# Editing a minibinder against a bacterial HIT domain-containing protein

The target is a bacterial HIT domain-containing protein.

Target sequence: MGSVFYEKEKIAENEYSFAVYDKYPVTEGHTLVVPKQEIADLFALSLEEYLACFKLVKQVRKILIDVYQPQGFNIGVNNSPVAGQTIPHAHIHIIPRYEGDVENPRGGIRNIIPGKGDY

Starting binder sequence: MSKVTVRASKDEDFIYLSLRPNEPGPVLQLHKDEPPKKKFKKIVKRFRELAKKHYGDSLDKEVEKAIKEFEKLYKEARREYRKKKGKKGKKKQ

A model of the two together, with the target as the first chain:
Amino acid sequence: MGSVFYEKEKIAENEYSFAVYDKYPVTEGHTLVVPKQEIADLFALSLEEYLACFKLVKQVRKILIDVYQPQGFNIGVNNSPVAGQTIPHAHIHIIPRYEGDVENPRGGIRNIIPGKGDY
Amino acid sequence: MSKVTVRASKDEDFIYLSLRPNEPGPVLQLHKDEPPKKKFKKIVKRFRELAKKHYGDSLDKEVEKAIKEFEKLYKEARREYRKKKGKKGKKKQ
């Protein structure tokens, strides 16, 4: 049985990847880009599949700007369980950011390790 | 000009409004687990704004039809949410 991503409405798609909204959004418009091949390690994709995922990331960014008018994005991957991957199907997070959504945005992705975003 | 998809739809977690040429396209979504009326109204307003921005008045009938279908899905989501909270009777509407 395939991963839960296949059952969701797609907001974008290309030959090797598709995009869906995250079930547990961090911000409004939080989107996942998912390879059509069900594989846990993003880096085990062929080059063609890998590039298709990131082409779709670029397309999704344009869609989210049109729809939600965010001022920025955080983009990242939880690749492997030690990095917090819980579904064994690779996916790229696209998290729109809005002015004022946190008090101090300094540190950005460094904040995934508590305290390391203060530099 | 290709047919523009203007529709309401749903999956397990969300109800959606779509406005795009060809499938799949960008959608506005409302999470079923806590569908507040304020957010429903915000989504409908934004959908009309997007339709006007990209297509002017050319899709007004299709837009209003999709909004009516979205409202039906919203009412279903509210009823399902209230059932999940375990309440037997409905609160006054």
């Amino acid at each position: 049985m395939g991963s839960v991503f296949y059952e969701k409405e797609k907001i974008a798609e290309n030959e090797y990847s598709f995009a869906v909204y995250d079930k547990y959004p961090v911000t409004e418009g939080h989107t996942l880009v998912v390879p059509k091949q069900e594989i846990a390690d993003l880096f085990a994709l062929s080059l063609e599949e890998y590039l298709a995922c990131f082409k779709l990331v670029k397309q999704v960014r344009k869609i989210l700007i049109d729809v939600y008018q965010p001022q920025g994005f955080n983009i990242g991957v939880n690749n492997s369980p030690v990095a917090g991957q819980t579904i064994p199907h690779a996916h790229i997070h696209i998290i729109p950011r809005y002015e004022g959504d946190v008090e101090n945005p300094r540190g950005g992705i460094r904040n995934i390790i508590p305290g390391k975003g203060d530099y | 000009m290709s047919k523009v998809t203007v529709r309401a739809s749903k999956d397990e977690d969300f109800i959606y409004l779509s406005l795009r040429p060809n499938e799949p396209g960008p959608v506005l979504q409302l999470h079923k687990d806590e569908p507040p009326k304020k957010k429903f109204k915000k989504i409908v307003k934004r959908f009309r704004e997007l339709a006007k921005k990209h297509y002017g008045d050319s899709l007004d009938k299709e837009v209003e039809k999709a909004i009516k279908e979205f409202e039906k899905l919203y009412k279903e989501a509210r009823r399902e949410y209230r059932k999940k909270k375990g309440k037997k009777g409905k609160k006054k509407q």

All structures and binding outcomes here are predicted, not measured.

## F14->I + R20->K + G25->R + H31->Q

In the starting binder, F14 on strand 2 rests against target Y21, D22 and K23, and H31 on strand 3 hydrogen-bonds to the target K23 backbone. Binder R20 and G25 only graze target I11.

In a word, predicted binding is worse. The variant cannot be placed reliably on the target. Losing the aromatic ring at position 14 may contribute, but no edit is tested alone. The starting design is kept.

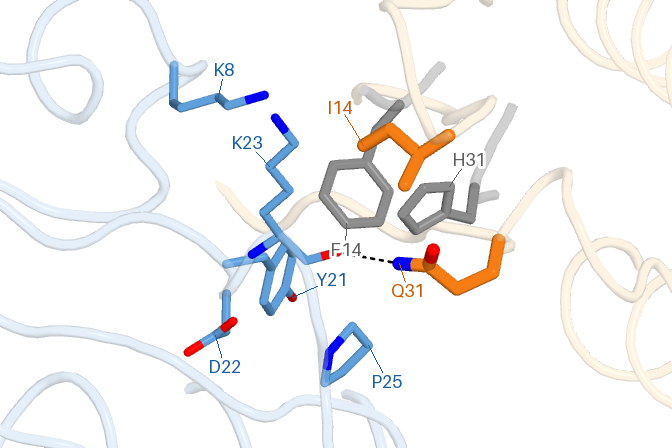
Binder edits F14->I + H31->Q near target Y21, D22 and K23, with old side chains gray, new ones orange and target residues blue. Throughout, dashed lines are the polar contacts of just the one model drawn; the text counts only contacts that most of the models share.

## P24->L + G25->R + P26->L + Q29->P

Binder loop residue P24 lies along target K10 through E13, while G25 brushes target I11 and P26 brushes target I63 and V67. On strand 3, Q29 contacts target Y21 and hydrogen-bonds to target Y68.

Predicted binding is diminished by these edits, and no dependable binding mode emerges. Replacing two prolines and a glycine could reshape the loop, although the cause is not isolated. The starting design again stands.

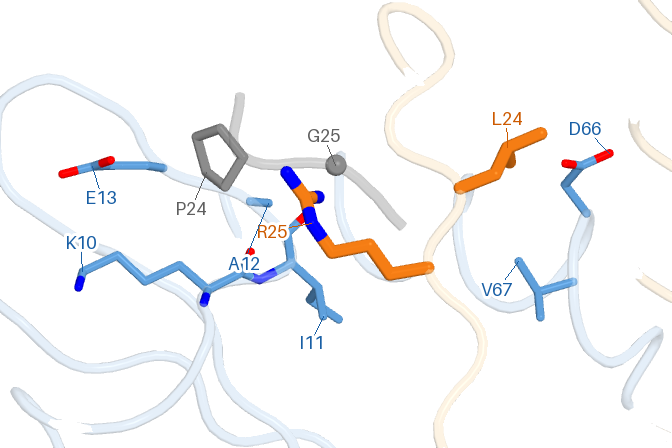
Binder edits P24->L + G25->R, overlaid on the earlier pose, near target K10 through E13, D66 and V67.

## Q29->P

This variant takes Q29->P alone, removing the binder glutamine that touches target Y21 and Y68.

The predicted effect is favorable for binding, and this becomes the best design so far. P29 has no stable target contact, but the binder shifts: P24 reaches target I63, and P26 settles against target V67 and Y68. Binder D11 loses target K8 and E9, and P24 loses target A12. The benefit may come indirectly, from seating the loop on a hydrophobic part of the target helix. It also points to the loop edits as the previous variant's problem.

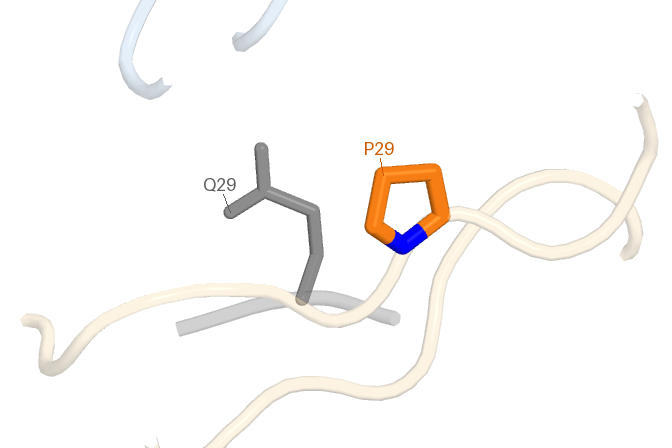
Binder edit Q29->P, with the old binder overlaid on the new pose and no target residue close enough to draw.

## H54->Y

H54, on binder helix 1, hydrogen-bonds to target D66. Tyrosine offers a longer aromatic side chain that can also donate a hydrogen bond.

The prediction comes out worse than for the best design so far. Y54 keeps the bond and presses against target D66, and binder E12 gains a salt bridge to target K8. These contacts do not explain the decline. H54 stays.

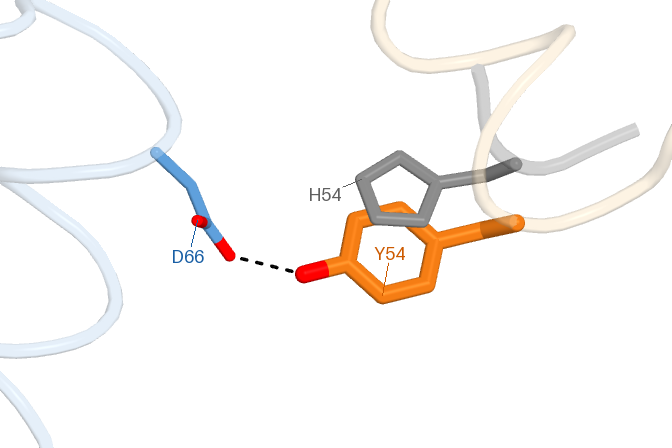
Binder edit H54->Y beside target D66.

## R7->E + R20->K + E23->R + F40->Y

R7, on binder strand 1, forms a salt bridge with target E9. Binder R20 on strand 2, E23 in the loop and F40 on helix 1 have no lasting target contact.

Predicted binding is enhanced, and all four edits are carried forward. The pose shifts, with K20 forming a salt bridge to target E9 and a hydrogen bond to the target K10 backbone. Binder D11 regains target K8 and E9, and V27 meets target I11, while P24 leaves target I11 and I63 and P26 leaves target Y68. R23 and Y40 find no steady partner. The K20 contacts may outweigh repulsion between binder E7 and target E9, but no single edit can be credited.

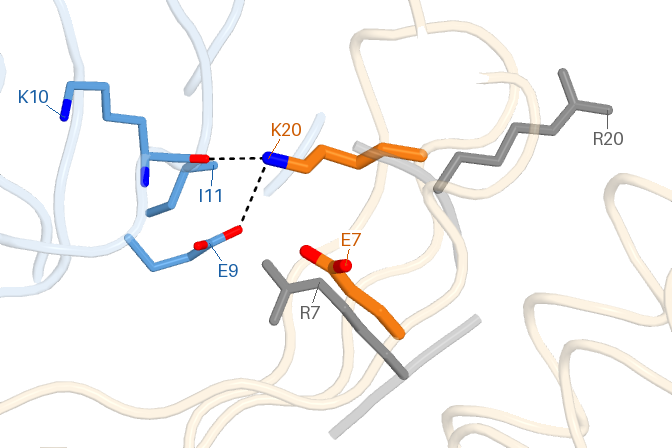
Binder edits R20->K + R7->E near target E9, K10 and I11.

## Y16->S + L28->A + P29->S + L50->F

In the best design so far, the binder strands set Y16 against target E9, L28 against target V67 and, in this pose, P29 against target Y21. Binder helix residue L50 covers target D66 and V67.

The predicted effect is strongly unfavorable for binding, and the variant has no clear placement. Shrinking Y16 and L28 probably removes useful packing surface, and phenylalanine may crowd the helix contact. None of the edits is kept.

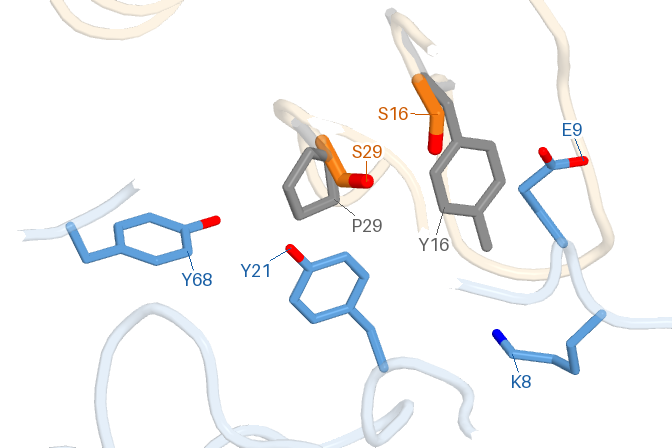
Binder edits P29->S + Y16->S, overlaid on the earlier pose, near target K8, E9, Y21 and Y68.

## P24->N

Binder loop residue P24 now leans on target Q59. As a proline, it restricts the backbone and cannot donate a hydrogen bond.

In a word, the prediction for P24->N is better, and the edit is carried forward. N24 touches target A12 and Q59 and hydrogen-bonds to the target E13 backbone. On either side, binder R23 gains a salt bridge to target E13, and G25 forms a backbone-to-backbone hydrogen bond with target I11. A short polar residue appears to let the loop pair with this target strand.

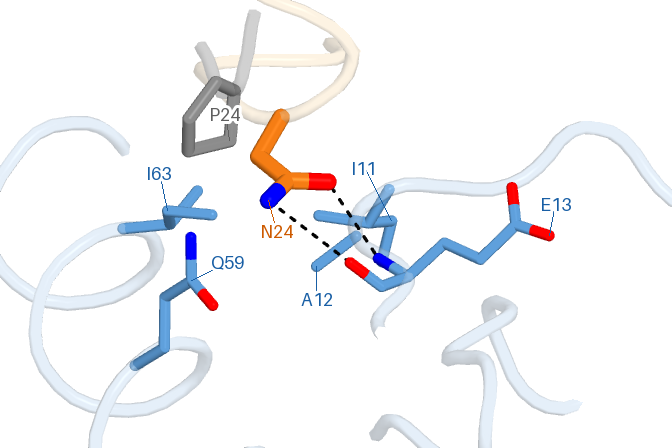
Binder edit P24->N near target I11, A12, E13 and Q59.

## P29->K

Here P29->K is examined, replacing the binder proline against target Y21 with a long, positively charged side chain.

Predicted binding is diminished by it. K29 still touches target Y21 and adds a salt bridge to target E28. However, binder F14 loses target Y21 and D22, and H31 loses its bond to the target K23 backbone. The new charge pair probably fails to repay these losses, and P29 stays.

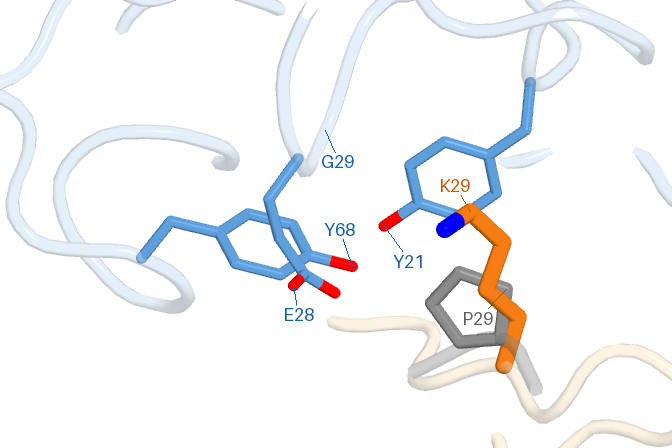
Binder edit P29->K near target Y21, E28 and Y68.

## D13->E + F14->L + P29->K + K53->R

Binder loop residue D13 forms salt bridges with target K8 and K23, and F14 lies over target Y21 through K23. Binder P29 touches target Y21, and K53 on helix 1 pairs with target D66.

The computed effect is highly unfavorable for binding, leaving the pose uncertain. P29->K is already detrimental alone. The larger drop suggests that the other edits add a cost despite preserving charge or hydrophobicity. All are discarded.

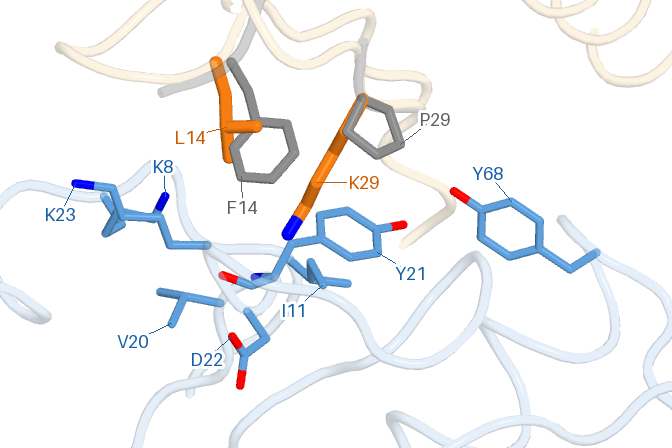
Binder edits F14->L + P29->K, overlaid on the earlier pose, near target Y21, D22, K23 and Y68.

## R23->N + N24->Q + P29->A + K39->R

Binder R23 pairs with target E13, while N24 bonds to that residue's backbone and touches target A12 and Q59. Binder P29 meets target Y21, and K39 on helix 1 only just reaches target E28.

Predicted binding is, in short, far worse, and the best design so far is unchanged. N23 loses the salt bridge and merely skims target I11 and A12. Q24 keeps the backbone bond and adds a hydrogen bond to target Q59, A29 still touches target Y21, and R39 pairs with target E28. The lost bridge or the lost proline rigidity may be responsible, but their effects cannot be separated.

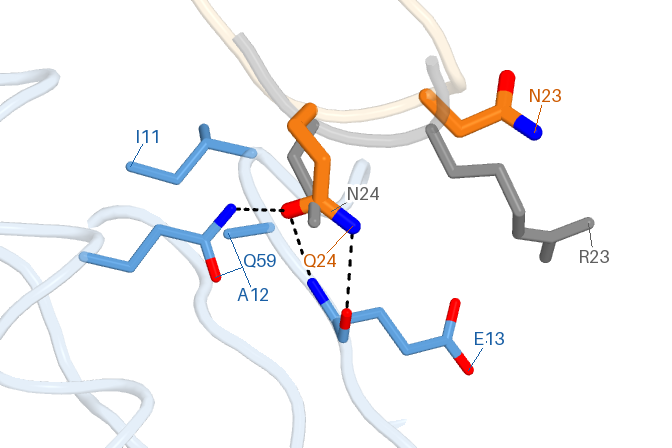
Binder edits N24->Q + R23->N near target I11, A12, E13 and Q59.

## N24->I

This edit puts a branched, nonpolar side chain where binder N24 contacts target A12 and Q59 and bonds to the target E13 backbone.

Modelled binding is greatly diminished. The binder moves, bringing I24 against target E9 and G25 through V27 into new contacts with target Y21 and Y68. Binder D11 and K20 lose their bonds to the target backbone, and R23 loses its bridge to target E13. The isoleucine side chain cannot hydrogen-bond, which plausibly releases the loop from the target strand. N24 is retained.

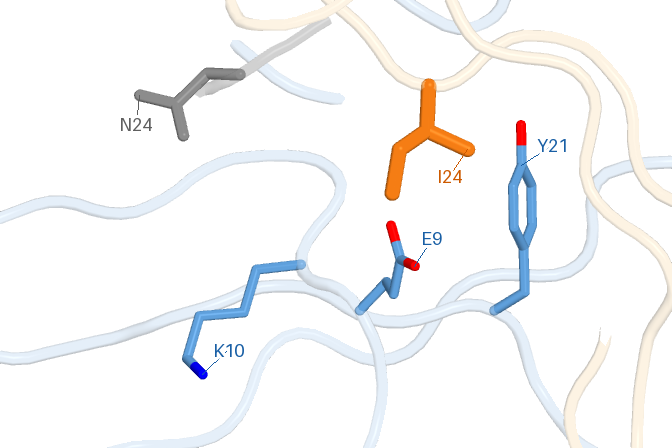
Binder edit N24->I, with the old binder overlaid on the new pose, near target E9, K10 and Y21.

## N24->Y

The same binder asparagine, beside target A12, E13 and Q59, becomes an aromatic residue with a hydroxyl group.

The predicted effect is strongly unfavorable for binding, and no trustworthy pose results. Tyrosine is probably too bulky, with its polar group too far out, to reproduce the fit of asparagine. The edit is dropped.

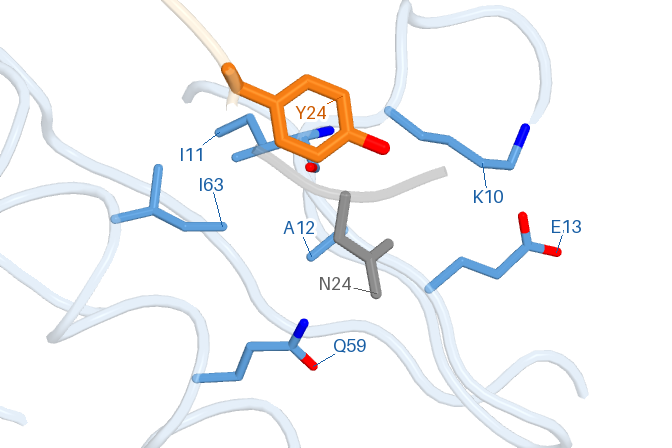
Binder edit N24->Y, overlaid on the earlier pose, near target A12, E13, Q59 and I63.

## D11->K

Binder loop residue D11 sits against target K8 and hydrogen-bonds to the target E9 backbone. The edit reverses its charge.

Put briefly, the prediction is far worse, with no settled position on the target. Lysine would likely repel target K8, and its side chain cannot accept a hydrogen bond as aspartate can. D11 stays.

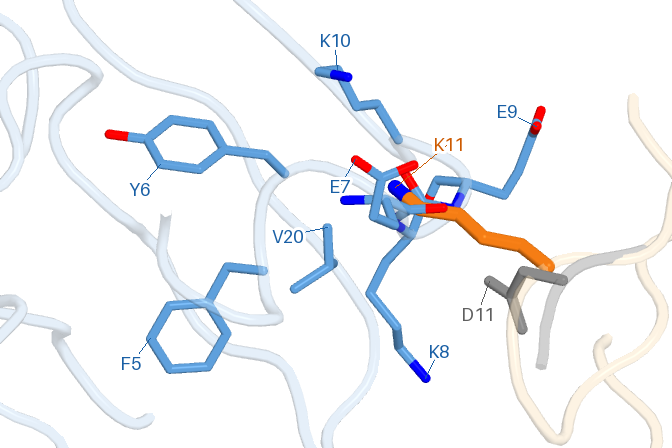
Binder edit D11->K, overlaid on the earlier pose, near target E7, K8, E9 and K10.

## P21->E

Here P21->E is examined, at a position on binder strand 2 with no persistent target contact.

Predicted binding is enhanced by it, giving a new best design so far. E21 also has no steady partner on the target, so contacts do not explain the gain. Removing proline may relax the strand leading into the binding loop.

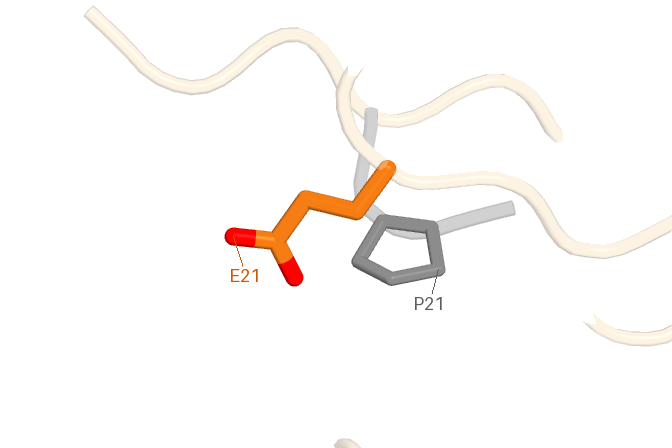
Binder edit P21->E, with no target residue close enough to draw.

## L28->W

L28, on binder strand 3, rests against target V67. Tryptophan keeps the position hydrophobic and enlarges it.

The expected effect is unfavorable for binding. W28 still touches target V67, and binder K39 gains a salt bridge to target E28. However, binder P26 and L50 lose their packing with target V67, and R46 loses its bond to that residue's backbone. The large ring seems to displace its neighbors, and L28 is kept.

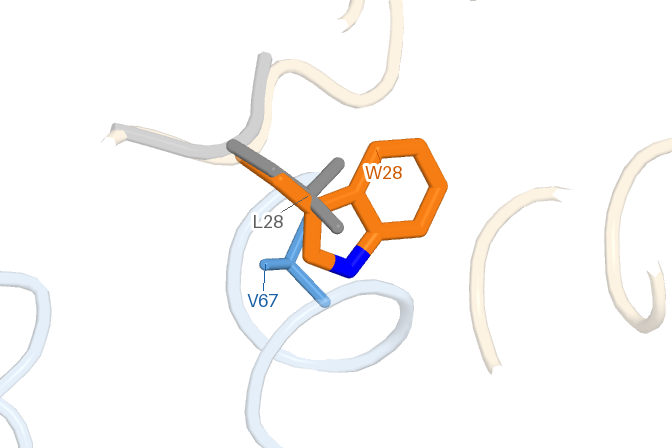
Binder edit L28->W beside target V67.

## S9->A

S9, on binder strand 1, hydrogen-bonds to target E9. Alanine removes its hydroxyl group.

In a word, the predicted effect is neutral. A9 stays in contact with target E9 without the hydrogen bond, which may be dispensable because binder Y16 and K20 also engage that glutamate. The edit is not carried forward.

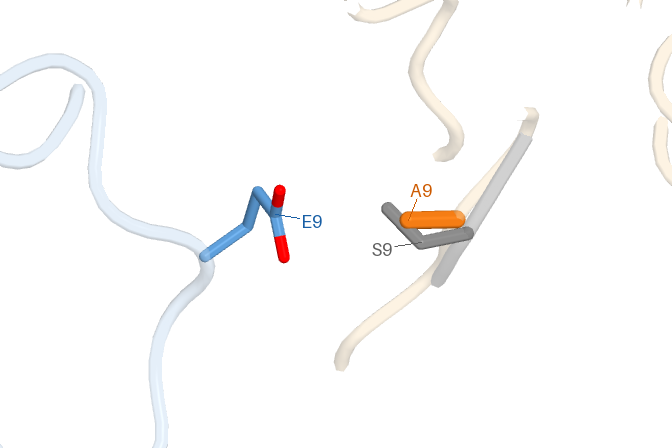
Binder edit S9->A beside target E9.

## R7->E + R20->K + P21->E + E23->R + P24->N + Q29->P + F40->Y

The overall best design combines these edits. Its predicted binding is far better than that of the starting design, and its interface is modelled with confidence.

Final binder sequence: MSKVTVEASKDEDFIYLSLKENRNGPVLPLHKDEPPKKKYKKIVKRFRELAKKHYGDSLDKEVEKAIKEFEKLYKEARREYRKKKGKKGKKKQ

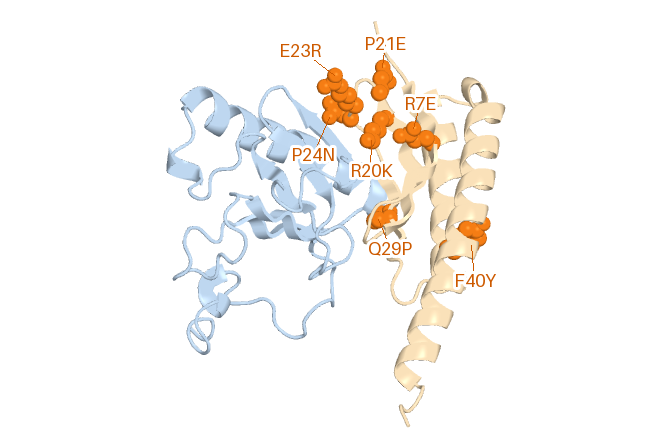
The final complex, with the target pale blue, the binder pale orange and side chains that differ from the start as orange spheres.

## What the predictions favor against this target

Along target I11 through E13, the predictions favor a binder loop that hydrogen-bonds to the target backbone. Short, polar N24 and the G25 backbone make these bonds, while positive R23 pairs with target E13. Isoleucine or tyrosine at position 24 sharply weakens predicted binding. On the flanking binder strands, glutamate is preferred to proline at 21, and proline to glutamine or lysine at 29, possibly through backbone shape.

Target K8 and K23 are matched by binder aspartates, D11 at the former and D13 at both, and lysine at 11 is strongly disfavored. Target E9 is met by binder Y16 and positive K20, while the hydroxyl of binder S9 appears optional. Around target Y21, the favored design packs nonpolar F14, V27 and P29, with H31 bonding to the nearby target backbone.

On the target helix, V67 suits moderately sized hydrophobic partners, here binder P26, L28 and L50. Binder R46, K53 and H54 supply hydrogen bonds and positive charge around target D66. Many of these roles rest on modelled contacts or combined edits, but single edits argue against tryptophan at 28 and tyrosine at 54. The predictions also discourage trading established contacts for a salt bridge to target E28, since every variant that gains one fares worse.